Editing a minibinder against a DUF488 domain-containing protein

The target is a DUF488 domain-containing protein.

Target sequence: MEVYTYQIAQWRLVKKLVPDALVIDTTVKSGIKQLAPTWDMVIAIKEGRITEEKYTRLYHRILDYSRRVYPEFWAALLRQPKVAIGCYCSRGKFCHRLLLAEYLGRLTSVKHIAEISK

Starting binder: QERLSPREERVLQEIARRQAEAAREEARENPENPEEILQELLDFVEDQYRFYRQNPGLLRRFFPGDFEELLAEF

Structure prediction before any mutation:
Amino acid sequence: MEVYTYQIAQWRLVKKLVPDALVIDTTVKSGIKQLAPTWDMVIAIKEGRITEEKYTRLYHRILDYSRRVYPEFWAALLRQPKVAIGCYCSRGKFCHRLLLAEYLGRLTSVKHIAEISK
Amino acid sequence: QERLSPREERVLQEIARRQAEAAREEARENPENPEEILQELLDFVEDQYRFYRQNPGLLRRFFPGDFEELLAEF
């Protein structure tokens, strides 16, 4: 499995560089809910009310729960040869798309993890 | 080749509508180029709509809650 991360505003670059990747949106409001953090934790990290370490632990618990509740979704996701994981955050900032990419690497053989950006 | 039913097409249209609303909210938070960012985000919504319309198996698996909720209204 090859895993890419990208900013949603730069989605065309993903289509140009990795045209056969499954391009997904993992945002809370518009994305695939099985992969999204909660809105409360997104606000809490932005307001500095929780640490990156706490956010990571909460997000991993959300993903663990998602795997128990949505086994067919996760089976379909993990069968994809190439996946691009998107959210709105700027490149280089702490964001759940990076945490999800690493989480997938613990579940299956991931050959590559890279951010697609200008 | 599997095709969406008229009910499934309506569910996909509603997902796209919600994505477009989120795109408008996100673009408004961009201080430099809100109109350019909005256009890119709306084009993304259209690309995702076309993808899932052509891949109904992935639509059903990736948005199962939305299907159950929206279809139950009828």

All structures and outcomes here are computed rather than measured, with each effect judged from a predicted interface.

What does G65P do, at a glycine in the binder's third helix that has no lasting contact with the target?

Result: The mutant ranks higher and becomes the parent, the design on which further edits are made. P65 makes no consistent contact either, so direct contacts do not explain the gain. Proline may help by restricting a flexible stretch of backbone.

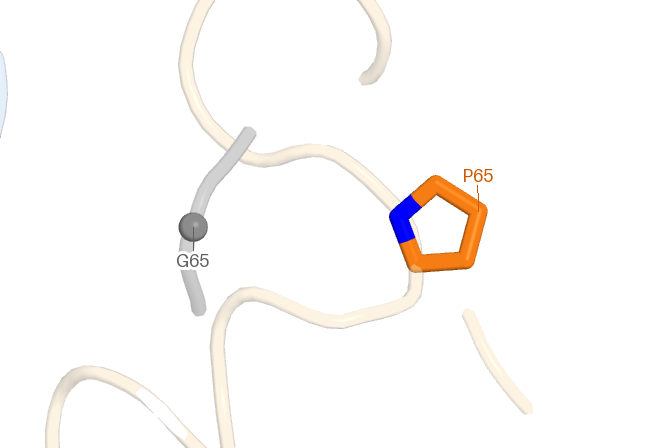
G65P, with the old binder laid onto the new pose and no target residue near enough to draw; close-ups show old side chains in gray, new ones in orange and target residues in blue. Here and below, any dashes link polar atoms that lie close in one sampled model; the description keeps to bonds found in a majority of the models.

Q48, in the binder's second helix, hydrogen-bonds to the backbone of target V23. What happens with Q48N?

Result: The edit is predicted to weaken binding and is not kept. N48 only grazes V23, probably because its side chain, one carbon shorter, cannot bring the amide within bonding range.

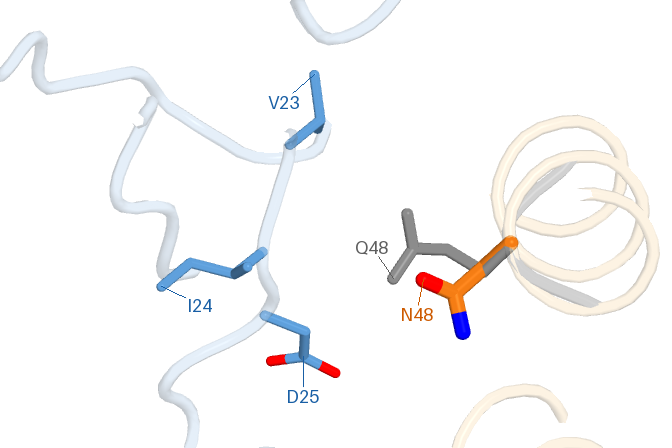
Q48N beside target V23, I24 and D25.

Binder E40 forms a salt bridge with target R12 and a backbone hydrogen bond with W11, while binder R61 lies against target A76 and binder P64 brushes target Q34. How do E40L, R61I and P64G fare together?

Result: This mutant ranks higher, and all three edits carry forward. L40 keeps the backbone bond and rests against target A9, W11 and R12. I61 meets target F73 and A76, and its backbone bonds to Q34. Better nonpolar packing is a plausible reason, though no single edit can be credited.

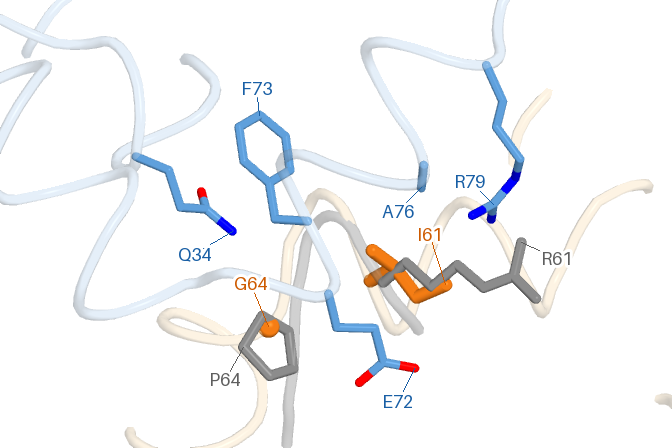
R61I and P64G with target Q34, E72, F73, A76 and R79.

What about E26I and D43W, where binder E26 leans on target Y88 and binder D43 pairs with target R12?

Result: Predicted binding weakens, so the parent stays. I26 still meets Y88, and W43 lies against target W11 and R12, but the salt bridge is gone and binder L40 loses its hold on W11. The bulky indole may disturb that neighboring fit.

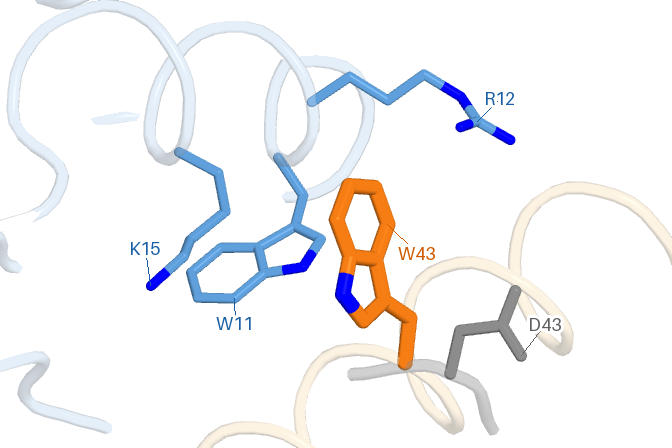
D43W with target W11, R12 and K15.

Binder L41 touches target I8, A9 and Y88, binder D47 touches target W11 and pairs with K15, and binder F63 sits on target I32. What follows from L41M, D47M and F63Y?

Result: The ranking is essentially unchanged, and the edits are not adopted. Of its former partners, M41 keeps only Y88. M47 lies along W11 and K15, and Y63 stays on I32. The K15 salt bridge seems dispensable here, although gains and losses could be cancelling.

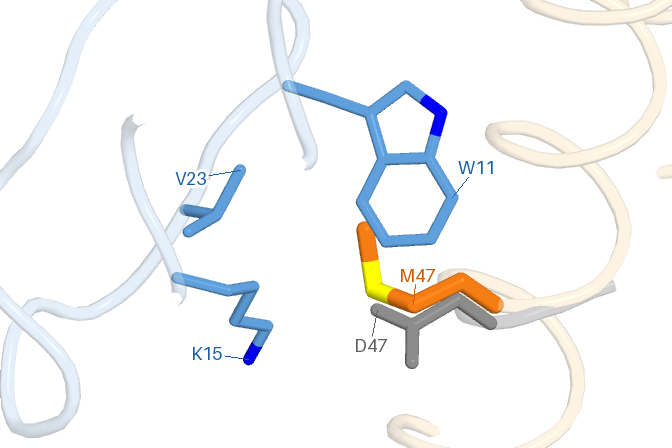
D47M with target W11, K15 and V23.

Binder Y52, in the second helix, lightly touches target V23, I24 and I32. What does Y52R do?

Result: It ranks far lower and is discarded. R52 finds no lasting target partner, and binder Q48 loses its bond to the V23 backbone. The tyrosine may support the packing around that bond, in a nonpolar spot poorly suited to a charge.

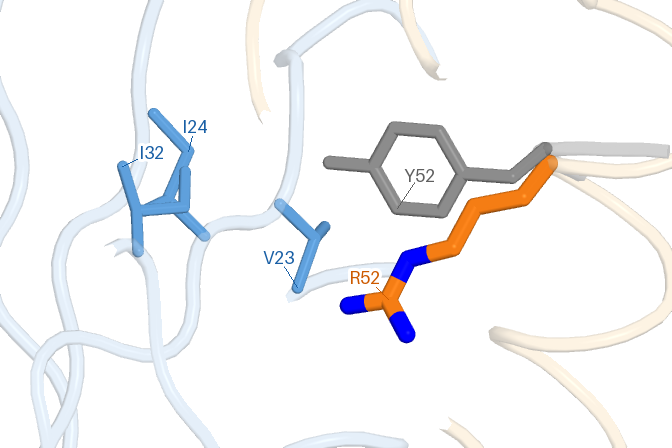
Y52R near target V23, I24 and I32.

In the parent, L40 contacts target A9, W11 and R12, and P65 now rests against target K33, Q34 and Y70. What comes of L40D with P65G?

Result: The pair is predicted to weaken binding and is left behind. D40 keeps the backbone bond to W11 and forms a salt bridge with R12, but gives up leucine's packing, while G65 loses proline's contacts. The new charge pair apparently cannot compensate.

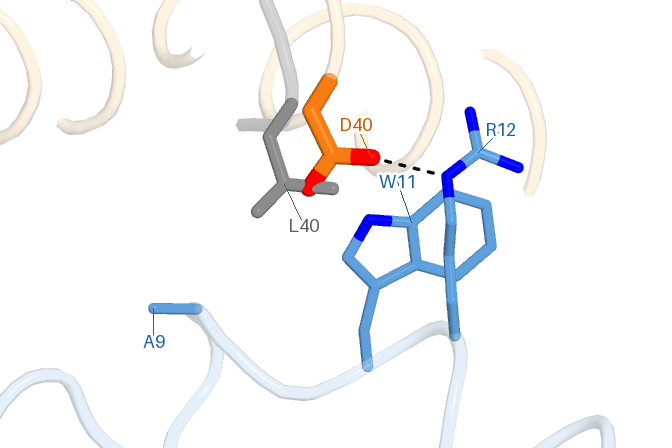
L40D with target A9, W11 and R12.

What is the effect of R3P, at a binder loop residue with no regular target contact?

Result: The mutant ranks about level with the parent, which is retained. P3 does not engage the target either, and probably lies too far from the interface to matter.

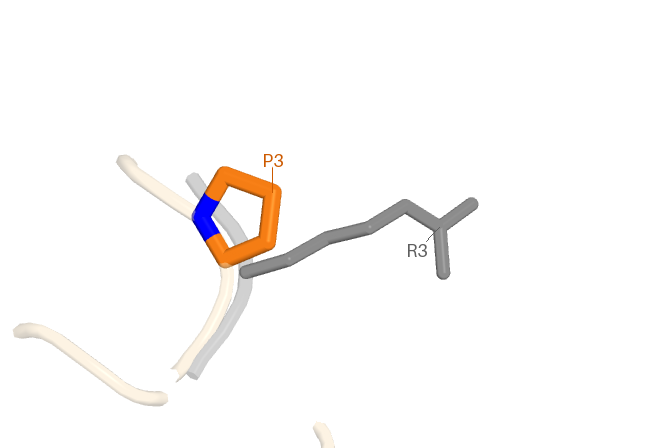
R3P, with no target residue near enough to draw.

Binder Q19, in the first helix, hydrogen-bonds to the backbone of target S30. How does Q19A do alongside L41W, at the contact with target I8, A9 and Y88, and P65L, at the contact with target K33, Q34 and Y70?

Result: The combination ranks lower and is dropped. W41 and L65 keep their predecessors' partners, but A19 loses the S30 bond. Binder L40 also stops packing against target W11, and binder I61 lets go of target Q34 and F73, suggesting that the larger side chains displace their neighbors.

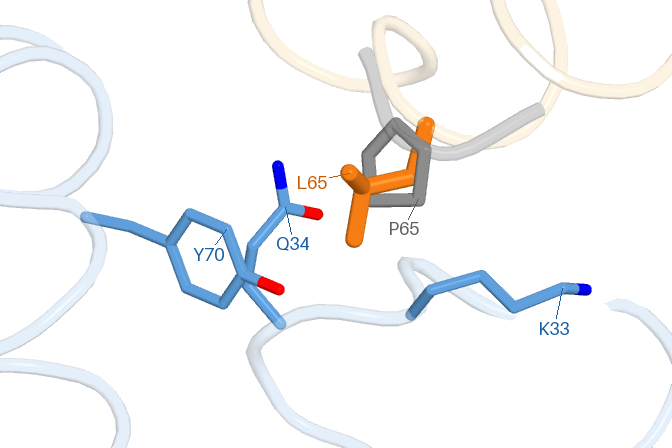
P65L with target K33, Q34 and Y70.

Binder E26, D43 and F63 engage target Y88, R12 and I32, respectively. What happens with E26R, D43T and F63L?

Result: The mutant ranks far lower, and the parent stands. The binder cannot be placed reliably on the target, so contacts offer no explanation. Reversing one negative charge and removing another may suit this lysine- and arginine-bearing surface poorly.

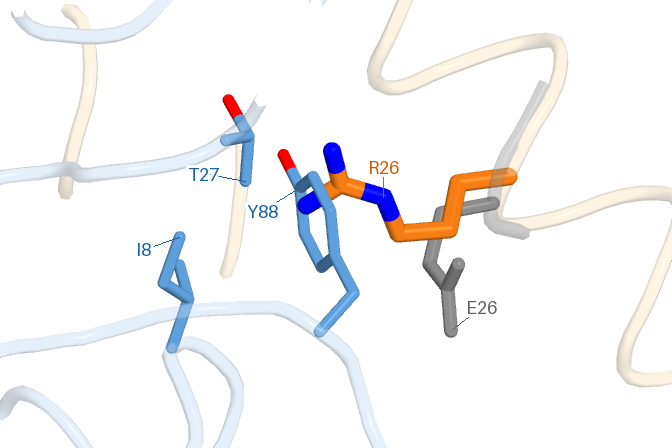
E26R, with the mutant laid onto the parent's pose, near target I8, T27 and Y88.

Binder F62 nestles among target L22, I24, I32, F73, A76 and L77, and its backbone bonds to target Q34. What does F62N change?

Result: Predicted binding is about the same, and the parent keeps F62. N62 retains just the I32 contact and the backbone bond. The contacts do not explain why so much nonpolar packing can go at so little cost.

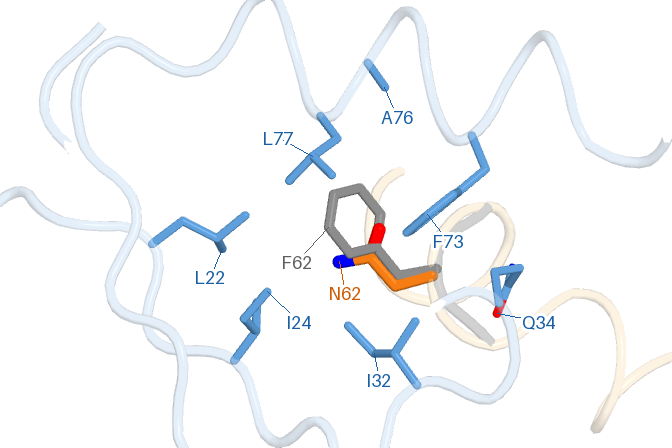
F62N among target L22, I24, I32, Q34, F73, A76 and L77.

Binder D43 pairs with target R12, while binder D47 pairs with target K15 and touches W11. How does D43W fare with D47E?

Result: These edits are predicted to weaken binding greatly, and neither is kept. The binder shifts, with W43 against target Y6, W11, V14 and V23, and E47 lacking a stable partner. Accommodating the tryptophan may pull the helix out of register, since both salt bridges vanish along with binder L40's backbone bond.

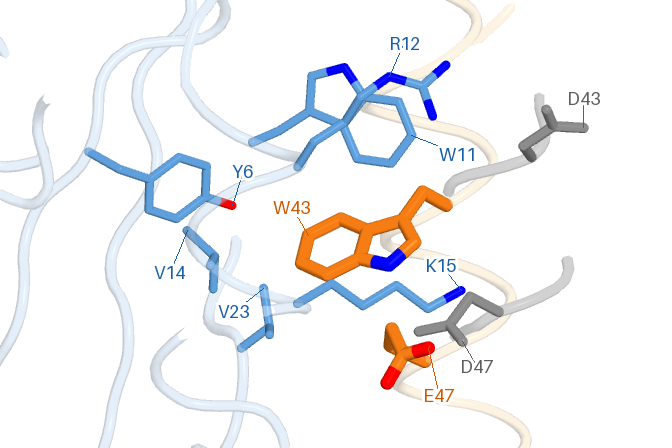
D43W and D47E with target Y6, W11, R12, V14, K15 and V23.

What if E26F, D43W and P65F put aromatic rings where the binder meets target Y88, target R12 and the target patch of K33, Q34 and Y70, respectively?

Result: This mutant falls far below the parent and is set aside. Its position on the target is too uncertain to read contacts from. Added bulk and the loss of two acids are both possible causes.

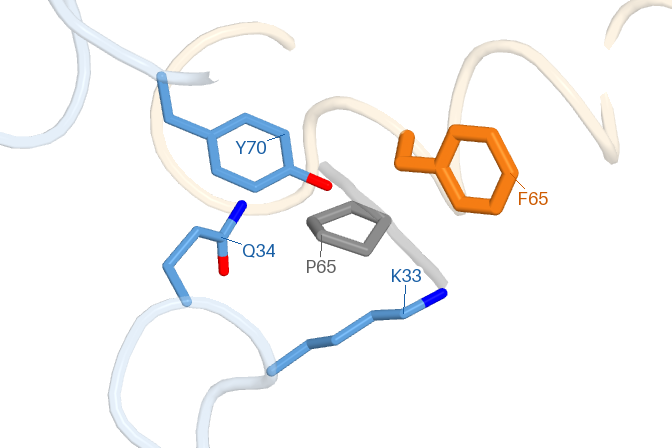
P65F with target K33, Q34 and Y70.

Binder Q19 bonds to the backbone of target S30, and binder D47 engages target W11 and K15. What do Q19Y and D47Q do?

Result: Predicted binding weakens sharply, leaving the parent in place. The binder moves, and although Y19 still touches S30 and Q47 touches W11, the hydrogen bond and salt bridge are lost. Because the mutant containing D47M tolerates losing that bridge, tyrosine's bulk is a reasonable suspect, though it is not tested alone.

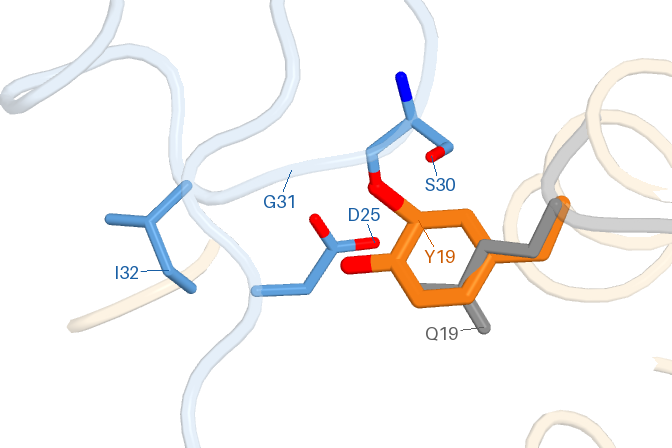
Q19Y with target D25, S30, G31 and I32.

How do D43F and I61S fare, given that binder D43 pairs with target R12, and binder I61 touches target F73 and A76 and bonds through its backbone to Q34?

Result: The mutant ranks much lower and is not carried forward. No dependable binding arrangement emerges. Phenylalanine cannot form the salt bridge and serine offers little nonpolar surface, so either edit could contribute.

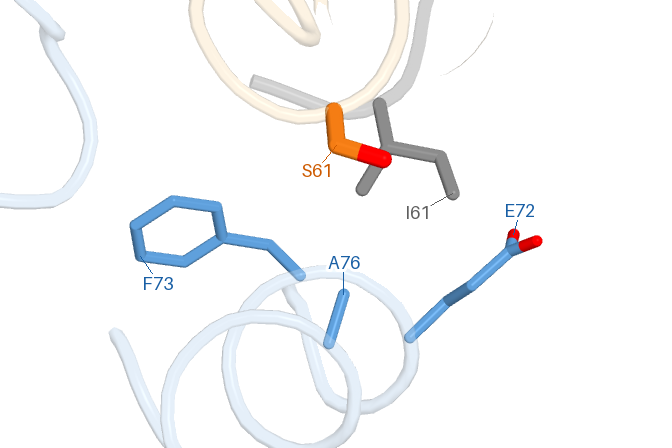
I61S, with the mutant laid onto the parent's pose, near target E72, F73 and A76.

Binder L40 covers target A9, W11 and R12, binder F62 occupies the nonpolar patch around target I32 and F73, and binder D66 pairs with target K33. What follows from L40V, F62A and D66W?

Result: Together they rank lower, so the parent is unchanged. V40 and A62 keep their backbone bonds, but their packing shrinks to A9 and I32, respectively. W66 trades the salt bridge for contact with target S30 and K33 and a bond to the G31 backbone. Since F62N is tolerated, the cost may lie more at binder position 40 or 66.

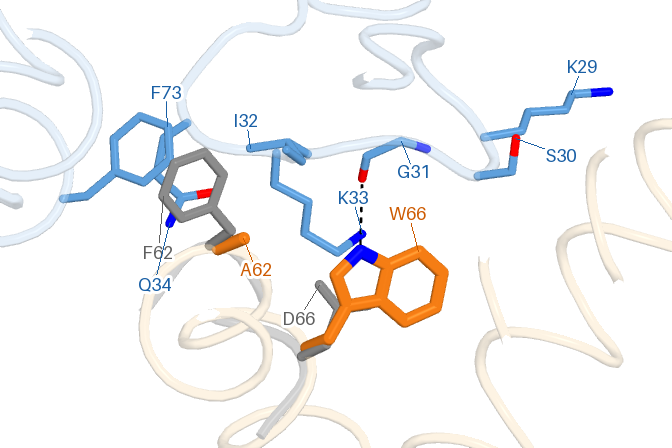
F62A and D66W with target K29, S30, G31, I32, K33, Q34 and F73.

Binder Q19 bonds to the backbone of target S30, and a helical turn away, binder A22 skims target S30 and Y88. What happens with Q19M and A22T?

Result: The pair is predicted to strengthen binding, and this mutant becomes the parent. T22 hydrogen-bonds to S30 and rests against Y88, while M19 only brushes target D25 and S30. Threonine's hydroxyl and methyl groups plausibly suit a site between a serine and an aromatic ring, but the two edits are not separated.

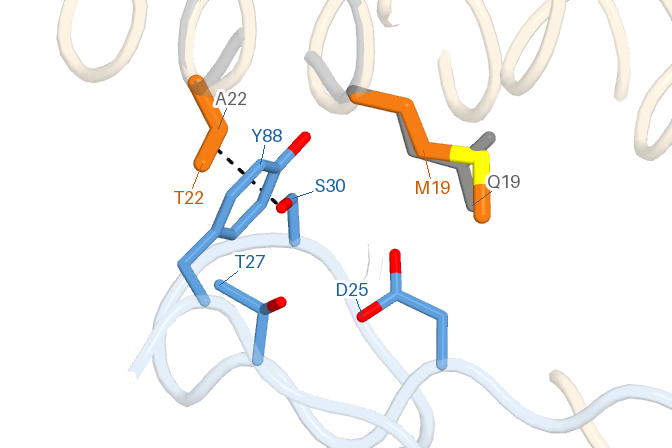
Q19M and A22T with target D25, T27, S30 and Y88.

Binder T22 now links target S30 and Y88, binder F63 sits on target I32, and binder P65 meets target K33, Q34 and Y70. What do T22A, F63Y and P65D bring?

Result: The ranking drops steeply, and the edits are rejected. A22 loses the hydrogen bond, Y63 touches target G31 and I32, and D65 bonds to Y70 but leaves K33 and Q34. F63Y also appears in an earlier mutant that ranks level, making the other two edits likelier causes.

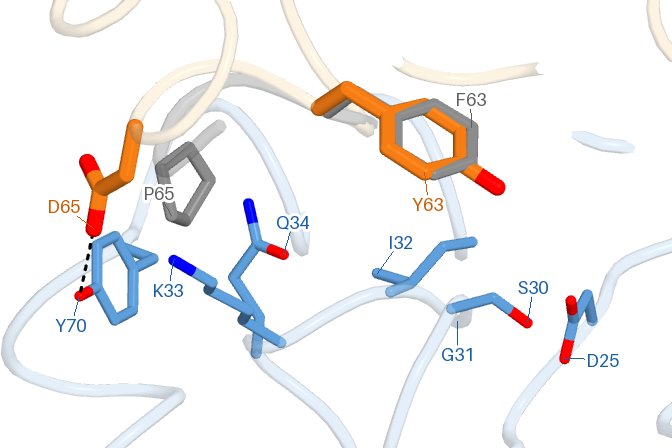
F63Y and P65D with target D25, S30, G31, I32, K33, Q34 and Y70.

In the binder's first helix, R18 makes glancing contact with target S30, as A23 does with target Y88. What is the effect of R18A with A23P?

Result: Binding is predicted to be much weaker, and the parent remains. A18 has no consistent partner, P23 meets target W39, and binder T22 loses its bond to S30. Proline lacks the backbone hydrogen that a helix uses for bonding and may distort this one right beside T22.

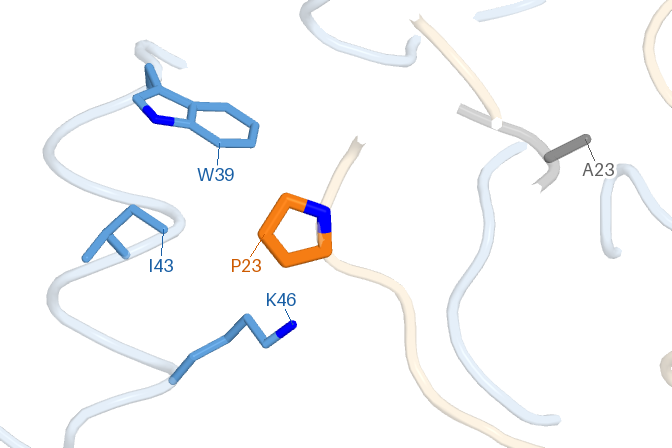
A23P, with the old binder laid onto the new pose, near target W39, I43 and K46.

The best design carries Q19M, A22T, E40L, R61I, P64G and G65P. It ranks far higher than the starting binder, and its interface is predicted with confidence.

Final binder: QERLSPREERVLQEIARRMAETAREEARENPENPEEILQLLLDFVEDQYRFYRQNPGLLRIFFGPDFEELLAEF

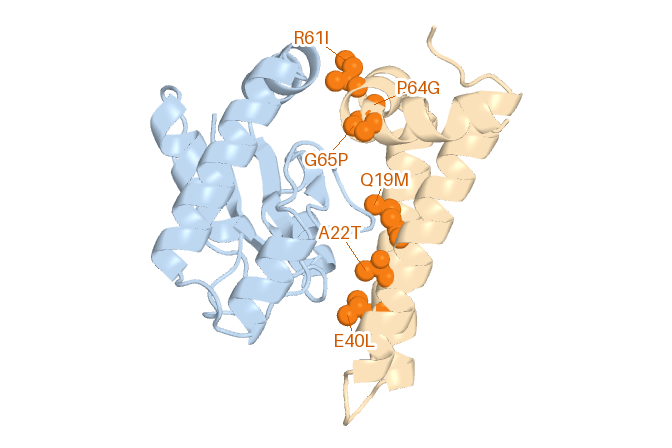
The whole final complex, with the target in pale blue, the binder in pale orange and side chains that differ from the start as orange spheres.

What does this target want from a binder? The predictions favor moderately sized nonpolar side chains set among well-placed polar ones. On the binder's second helix, that means leucines at 40 and 41 against the target surface of I8, A9, W11 and Y88, and glutamine at 48, long enough to reach the backbone of target V23. Tyrosine at 52 is strongly preferred to arginine despite its slight contacts. Aspartate at 43 pairs with target R12, and every mutant replacing it ranks lower, though always with other edits present. Binder D47 and D66 add salt bridges to target K15 and K33, the first apparently replaceable. Binder F44 and F51 supply aromatic packing but are never varied.

On the first helix, the favored design has threonine at 22, between target S30 and Y88, together with methionine at 19. On the third, it has isoleucine at 61 against target F73 and A76, glycine at 64, and proline at 65, the only gain shown by an edit made alone. Binder F62 and F63 cover the area around target I32, yet seem more tolerant of change than their contacts suggest.

The predictions argue against shortening binder Q48 or putting arginine at 52. Less directly, through combined edits, they also disfavor aromatic bulk at 19 or 43, an acid at 40, proline at 23 and giving up the proline at 65.